A binder at this site had to make peace with a largely polar, positively charged surface, where arginines, lysine, histidines and asparagines surrounded a few aliphatic side chains on helices and adjoining loops. The target was an HTH gntR-type domain-containing protein from Subtercola boreus, possibly a single domain of it, and the binder was a 93-residue miniprotein. Binding was never measured; all structures and effects described here were computed.

Target sequence: MPLHEQVAASIRRAISDGEARQGQRIPHAKDLAAVLGVNSNTVLRAIHLLRDEGLLEAGRGKAITVSGTPEKGALVAKVNDLIAFAHSRGYGRSELVRMIELYPAGIETISVTGAS

Starting binder: SLSPEEEAKYKELAKKAGIDLDNNPEALKLLLKLMDFFALYNGESDEEFFESIKKSKEKDPKKALKKIANERLKNLEGDEEAAEKLREILKEQ

A model of the two together, with the target as the first chain:
Amino acid sequence: MPLHEQVAASIRRAISDGEARQGQRIPHAKDLAAVLGVNSNTVLRAIHLLRDEGLLEAGRGKAITVSGTPEKGALVAKVNDLIAFAHSRGYGRSELVRMIELYPAGIETISVTGAS
Amino acid sequence: SLSPEEEAKYKELAKKAGIDLDNNPEALKLLLKLMDFFALYNGESDEEFFESIKKSKEKDPKKALKKIANERLKNLEGDEEAAEKLREILKEQ
Repeated sequence: MPLHEQVAASIRRAISDGEARQGQRIPHAKDLAAVLGVNSNTVLRAIHLLRDEGLLEAGRGKAITVSGTPEKGALVAKVNDLIAFAHSRGYGRSELVRMIELYPAGIETISVTGAS
Repeated sequence: SLSPEEEAKYKELAKKAGIDLDNNPEALKLLLKLMDFFALYNGESDEEFFESIKKSKEKDPKKALKKIANERLKNLEGDEEAAEKLREILKEQ
């Protein structure tokens, strides 16, 4: 797992555990990198990822703050775990999306003949 | 990514700081990337960034933004990974 994803996972876990609460300020990348012993670009990439996930608010005109709830943090973590597990088994994003779309239709009755 | 309201806001702030971003989408994009970078890196506010533009006395939008970014690159000595990211934003060519 890339280092910036490891940093993001640690912050995501803190949100899901309630240790990093909504509205709590996160140090800027320069300071956080010094605390974590990683380069600042690694932290910048982690912050971008968490912002895209809806777990942090950050950017021009804003402090970096926790915007995710523990419940959202836990959900995002489970989605990331599923993606990682599926990748380890040779399933890509498109296959996962299709499986999710078919779930209500009784997946146990569906043939896999549509797979390439 | 910018609402029309946000875009109008940044264009007005830029105009007050001495640069005209109307019909200059490349300069607007560069402005937003630089503001995002410094906000995330060291917490710089919008007001601090536009004050720097005003103090530059440069009316050409791209020249003003590059001048500010190059001055700030000097302040990133010792943080080469951050400096490299800023250079990528500037598209040093």

The first trial changed binder Asn42 to Gly, in the second helix, where the asparagine grazed target His28. Predicted affinity fell sharply. The variant could not be placed reliably on the target. So light a contact hardly explained this, and glycine may instead have loosened the end of the helix.

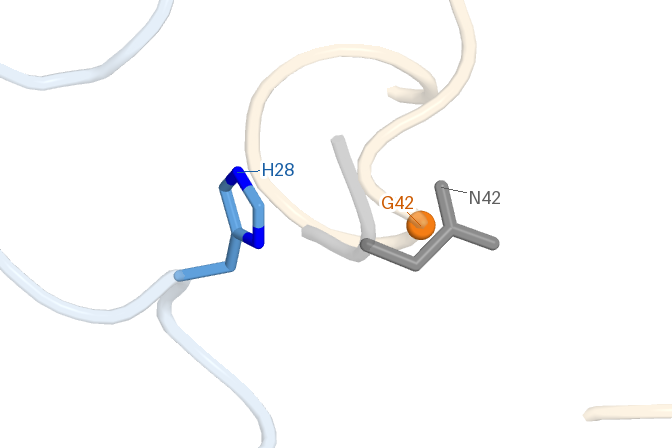
Asn42 to Gly near target His28, overlaid on the earlier pose, with the old side chain gray, the new one orange and target residues blue. In every panel, a dashed line is a polar contact in that particular model; only those that persist from model to model count as bonds in the text.

Trial 2 changed Leu40 to Ile. This second-helix leucine lay against target Ala58, Gly59 and Ile64, and its backbone hydrogen-bonded to that of Ala29. Modelled binding moved in neither direction. Isoleucine kept the backbone bond, Ala58 and Gly59, and traded Ile64 for Leu44 and Ile47, apparently an even exchange of hydrophobic surface.

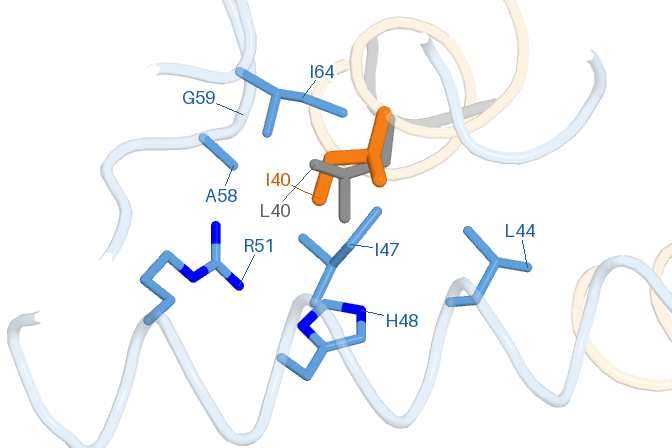
Leu40 to Ile among target Leu44, Ile47, Ala58, Gly59 and Ile64.

Trial 3 changed Lys85 to Phe, in the fifth helix, where the lysine just reached target Asn41. The variant was predicted to be on par with the best design so far. The ring found target Leu44, but binder Asp36 lost its hydrogen bond to the backbone of target Arg60, perhaps cancelling the gain.

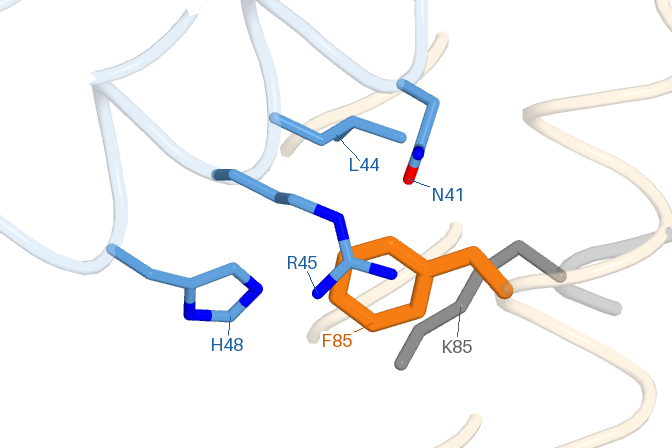
Lys85 to Phe beside target Asn41, Leu44, Arg45 and His48.

In trial 4 the mutation was Ala39 to Asn, at a second-helix position resting on target Gly59. The computed interaction suffered, and the binding geometry became uncertain. A methyl group can sit close against a glycine, where a larger, polar amide probably fitted poorly.

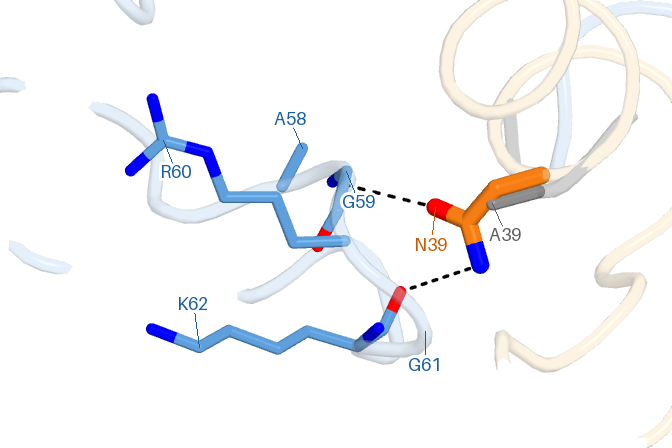
Ala39 to Asn beside the target loop from Ala58 to Lys62.

Trial 5 changed Gly43 to Tyr, in the loop after the second helix, which brushed target His28. Predicted affinity dropped steeply, with no dependable placement of the binder. The turn may have needed a backbone conformation that glycine adopts easily, or lacked room for a ring.

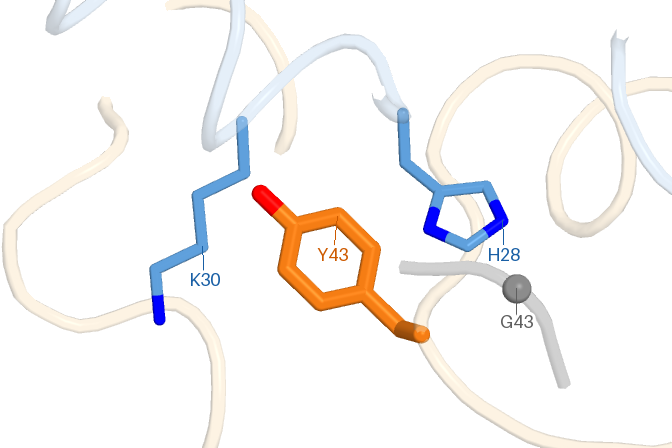
Gly43 to Tyr, overlaid on the earlier pose, near target His28 and Lys30.

Trial 6 changed Phe37 to Val, removing a second-helix ring that made only glancing contact with target Leu44. Modelled binding went strongly downward, and no convincing complex emerged. The contact alone could not account for that; the ring may also have braced the binder's own fold.

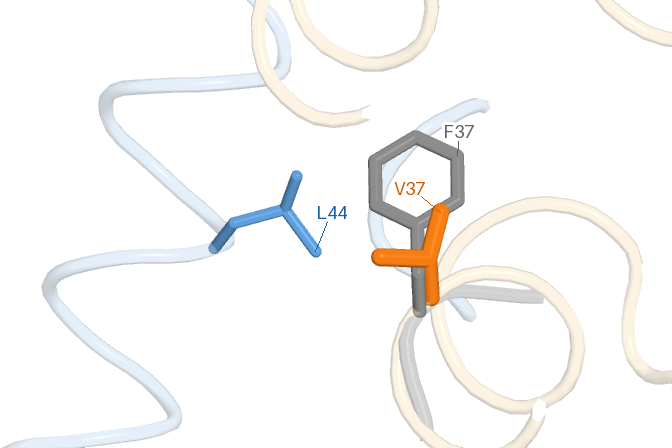
Phe37 to Val, overlaid on the earlier pose, near target Leu44.

Trial 7 tried Leu40 to Phe, at the leucine touching target Ala29, Ala58, Gly59 and Ile64. This was predicted to be a far poorer binder than the best design so far. Its position on the target was unresolved. The hollow that accepted either aliphatic isomer seemed ill suited to a broad, rigid ring.

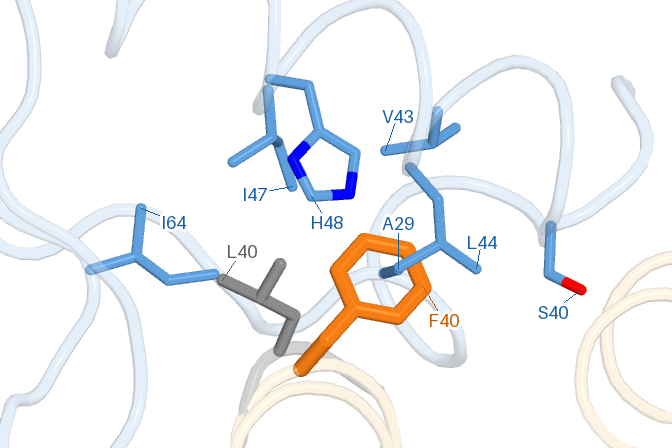
Leu40 to Phe, overlaid on the earlier pose, among target Ala29, Leu44, Ile47, His48 and Ile64.

Trial 8 changed Leu32 to Lys, where the second helix leaned on target Arg60. The computed interaction suffered badly, leaving no trustworthy arrangement of the chains. Leucine could cover the arginine's hydrocarbon stem, whereas lysine presumably brought like charges together.

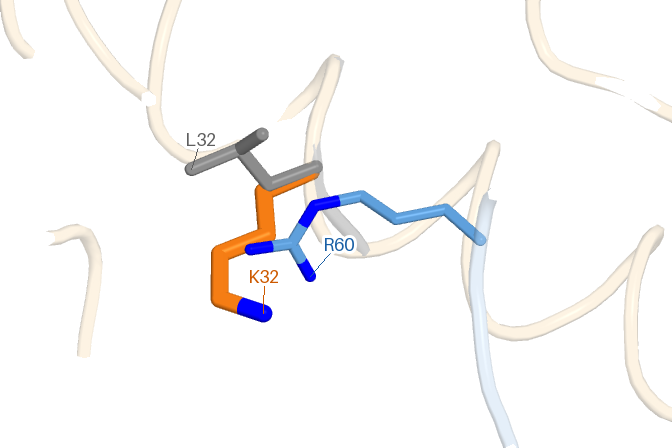
Leu32 to Lys, overlaid on the earlier pose, beside target Arg60.

In trial 9 the mutation was Phe37 to Thr, at the ring skimming target Leu44. Predicted affinity was far down, and the docking was again uncertain. Threonine and valine are both small and beta-branched, so lost bulk or poorer helix formation seemed likelier causes than polarity.

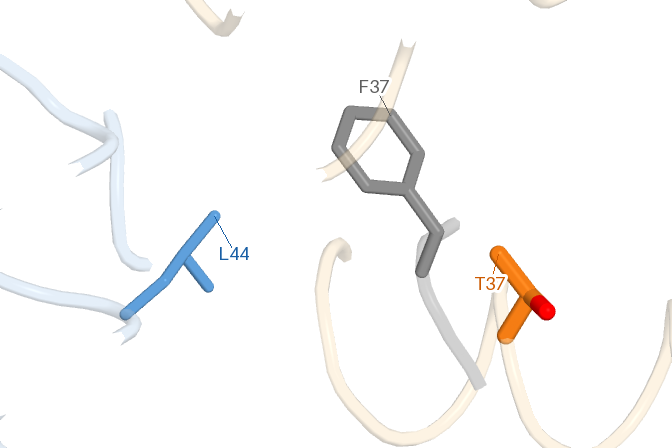
Phe37 to Thr near target Leu44.

Trial 10 changed Glu81 to Asn, in the fifth helix, where the glutamate pressed against target Asn39 and Asn41. Modelled binding stayed about level. Asparagine kept only the Asn39 contact, suggesting that the charge and the reach to Asn41 had offered little net benefit.

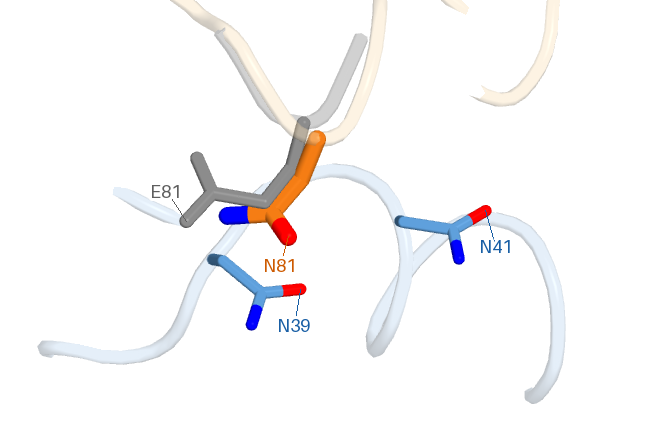
Glu81 to Asn facing target Asn39 and Asn41.

Trial 11 changed Asp36 to Trp. This second-helix aspartate formed a salt bridge with target Arg60 and a hydrogen bond to its backbone. The variant was expected to bind far less well than the best design so far, and it found no credible pose. An indole could not replace the ion pair and probably crowded the site too.

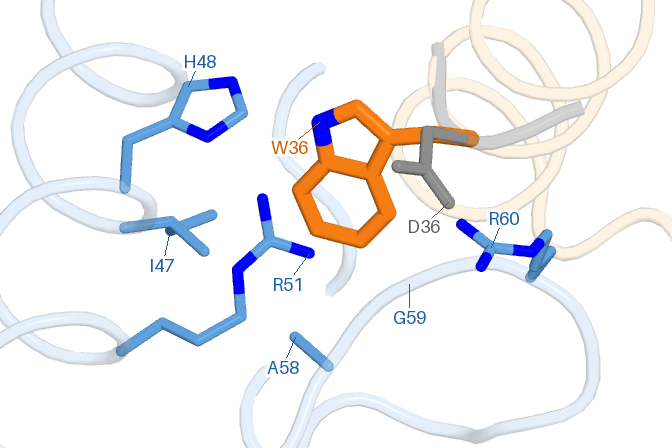
Asp36 to Trp, overlaid on the earlier pose, near target His48, Arg51 and Arg60.

Trial 12 tried Glu81 to Gly, removing the side chain that met target Asn39 and Asn41. The computed interaction benefited greatly, and the mutation was carried forward. Glycine only grazed the two asparagines, while binder Leu40 gained target Ile47 and Asp36 lost its bond to the Arg60 backbone. Since asparagine had removed the charge without helping, the likelier explanation was that clearing the side chain let the binder settle more snugly.

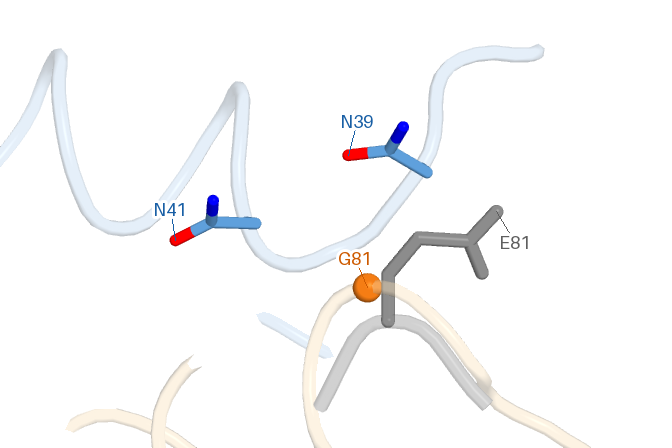
Glu81 to Gly facing target Asn39 and Asn41.

Trial 13 repeated Lys85 to Phe, now alongside Gly81, with the lysine lightly touching target Asn41, Leu44 and His48. Predicted affinity rose, and this became the best design so far. The ring packed against all three residues, and binder Leu40 exchanged target Leu44 for His48. The same mutation had been neutral in trial 3, so Gly81 had apparently brought this position within reach of a fuller contact.

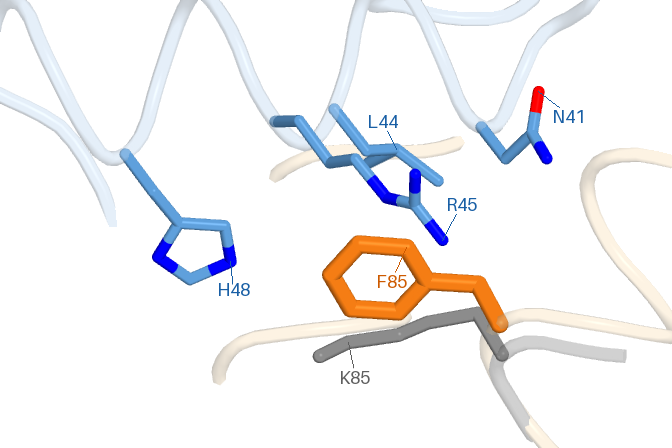
Lys85 to Phe in the Gly81 design, beside target Asn41, Leu44, Arg45 and His48.

Trial 14 changed Met35 to Arg, at another second-helix residue lying against target Arg60. Modelled binding moved downward. The arginine still touched Arg60, but binder Leu40 lost target His48, and binder Asp46 lost its hydrogen bond to the backbone of target Gly61. Repulsion between the arginines may have nudged the binder out of position.

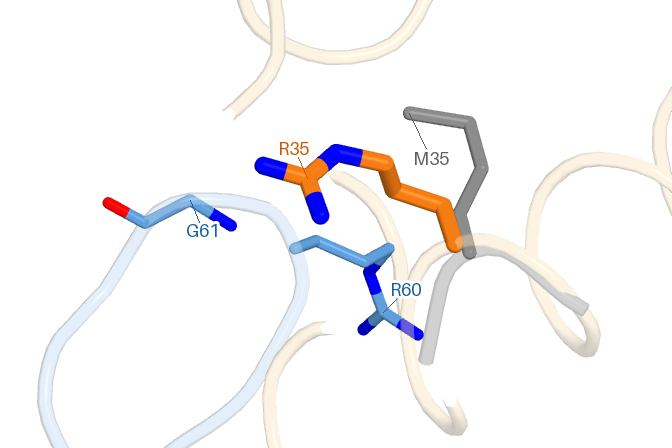
Met35 to Arg beside target Arg60 and Gly61.

In trial 15 the mutation was Leu40 to Gly. By then the leucine sat among target Ile47, His48, Ala58 and Ile64, with its backbone still bonded to Ala29. The variant was predicted to be a much poorer binder than the best design so far. The backbone bond survived, but the side-chain packing vanished. Binder Asp36 regained its salt bridge and hydrogen bond with target Arg60, which seemingly could not compensate for an empty hollow.

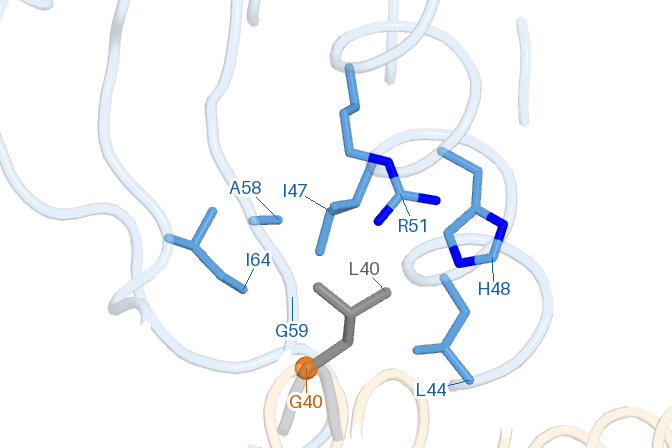
Leu40 to Gly among target Ile47, His48, Ala58 and Ile64.

Trial 16 changed Leu40 to Tyr, starting from those same contacts. The computed interaction suffered severely. Tyrosine kept the Ala29 bond, touched target Ile47, His48, Arg51, Ala58 and Gly59, and hydrogen-bonded to Arg51, while binder Asp36 again engaged Arg60. The added contacts did not explain the result, but Ile64 was lost, and the ring, like phenylalanine, may have been unable to seat as leucine did.

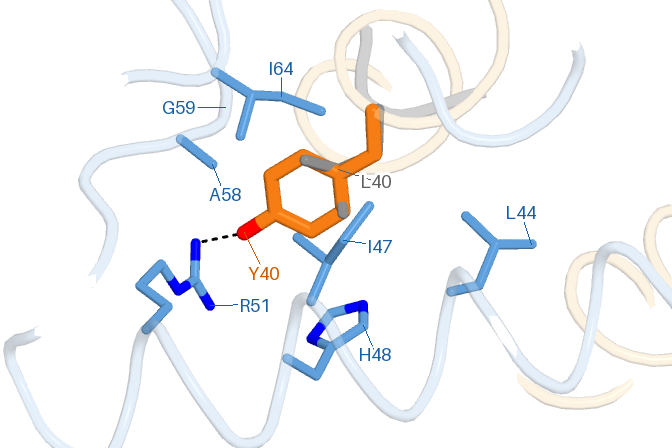
Leu40 to Tyr among target Ile47, His48, Arg51, Ala58 and Ile64.

Trial 17 changed Asp79 to Glu, at a loop residue that hydrogen-bonded to target Ser40. Predicted affinity fell. Glutamate lost that bond and merely brushed target Lys30. With the charge unchanged, the extra methylene had probably carried the carboxylate past its partner.

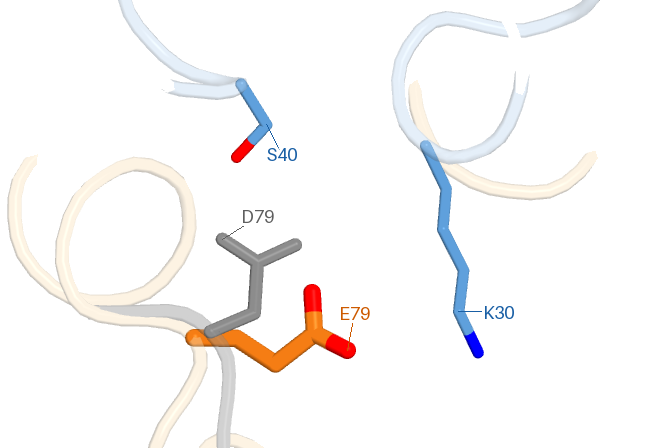
Asp79 to Glu near target Lys30 and Ser40.

The best design overall came from trial 13 and carried Glu81 to Gly and Lys85 to Phe. It was predicted to bind far better than the starting design, with a confidently modelled interface.

Final binder: SLSPEEEAKYKELAKKAGIDLDNNPEALKLLLKLMDFFALYNGESDEEFFESIKKSKEKDPKKALKKIANERLKNLEGDEGAAEFLREILKEQ

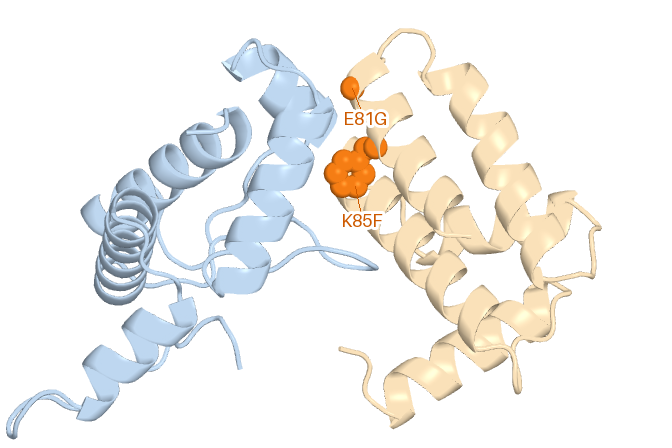
The final complex, with the target pale blue, the binder pale orange and the side chains differing from the start as orange spheres.

The predictions favored a medium-sized aliphatic residue at binder position 40, filling the hollow lined by target Ile47, His48, Ala58 and Ile64, with the backbone of binder residues 40 and 41 bonded to target Ala29 and Lys30. Aromatic rings and glycine fared badly at 40. They favored glycine at binder 81, opposite target Asn39 and Asn41, and in its company phenylalanine at 85, covering target Asn41, Leu44 and His48. Around target Arg60, binder Leu32 and Met35 were preferred to positive charges. Binder Asp36, finally paired with target Arg51, was preferred to a bulky ring, and Asp79 had the length to meet target Ser40. Binder Asp46 and Glu84 added hydrogen bonds to target Gly61 and Asn41, though neither was varied. The predictions also favored keeping binder Ala39 small and leaving Phe37, Asn42 and Gly43 alone, since their modest contacts understated the computed cost of replacing them.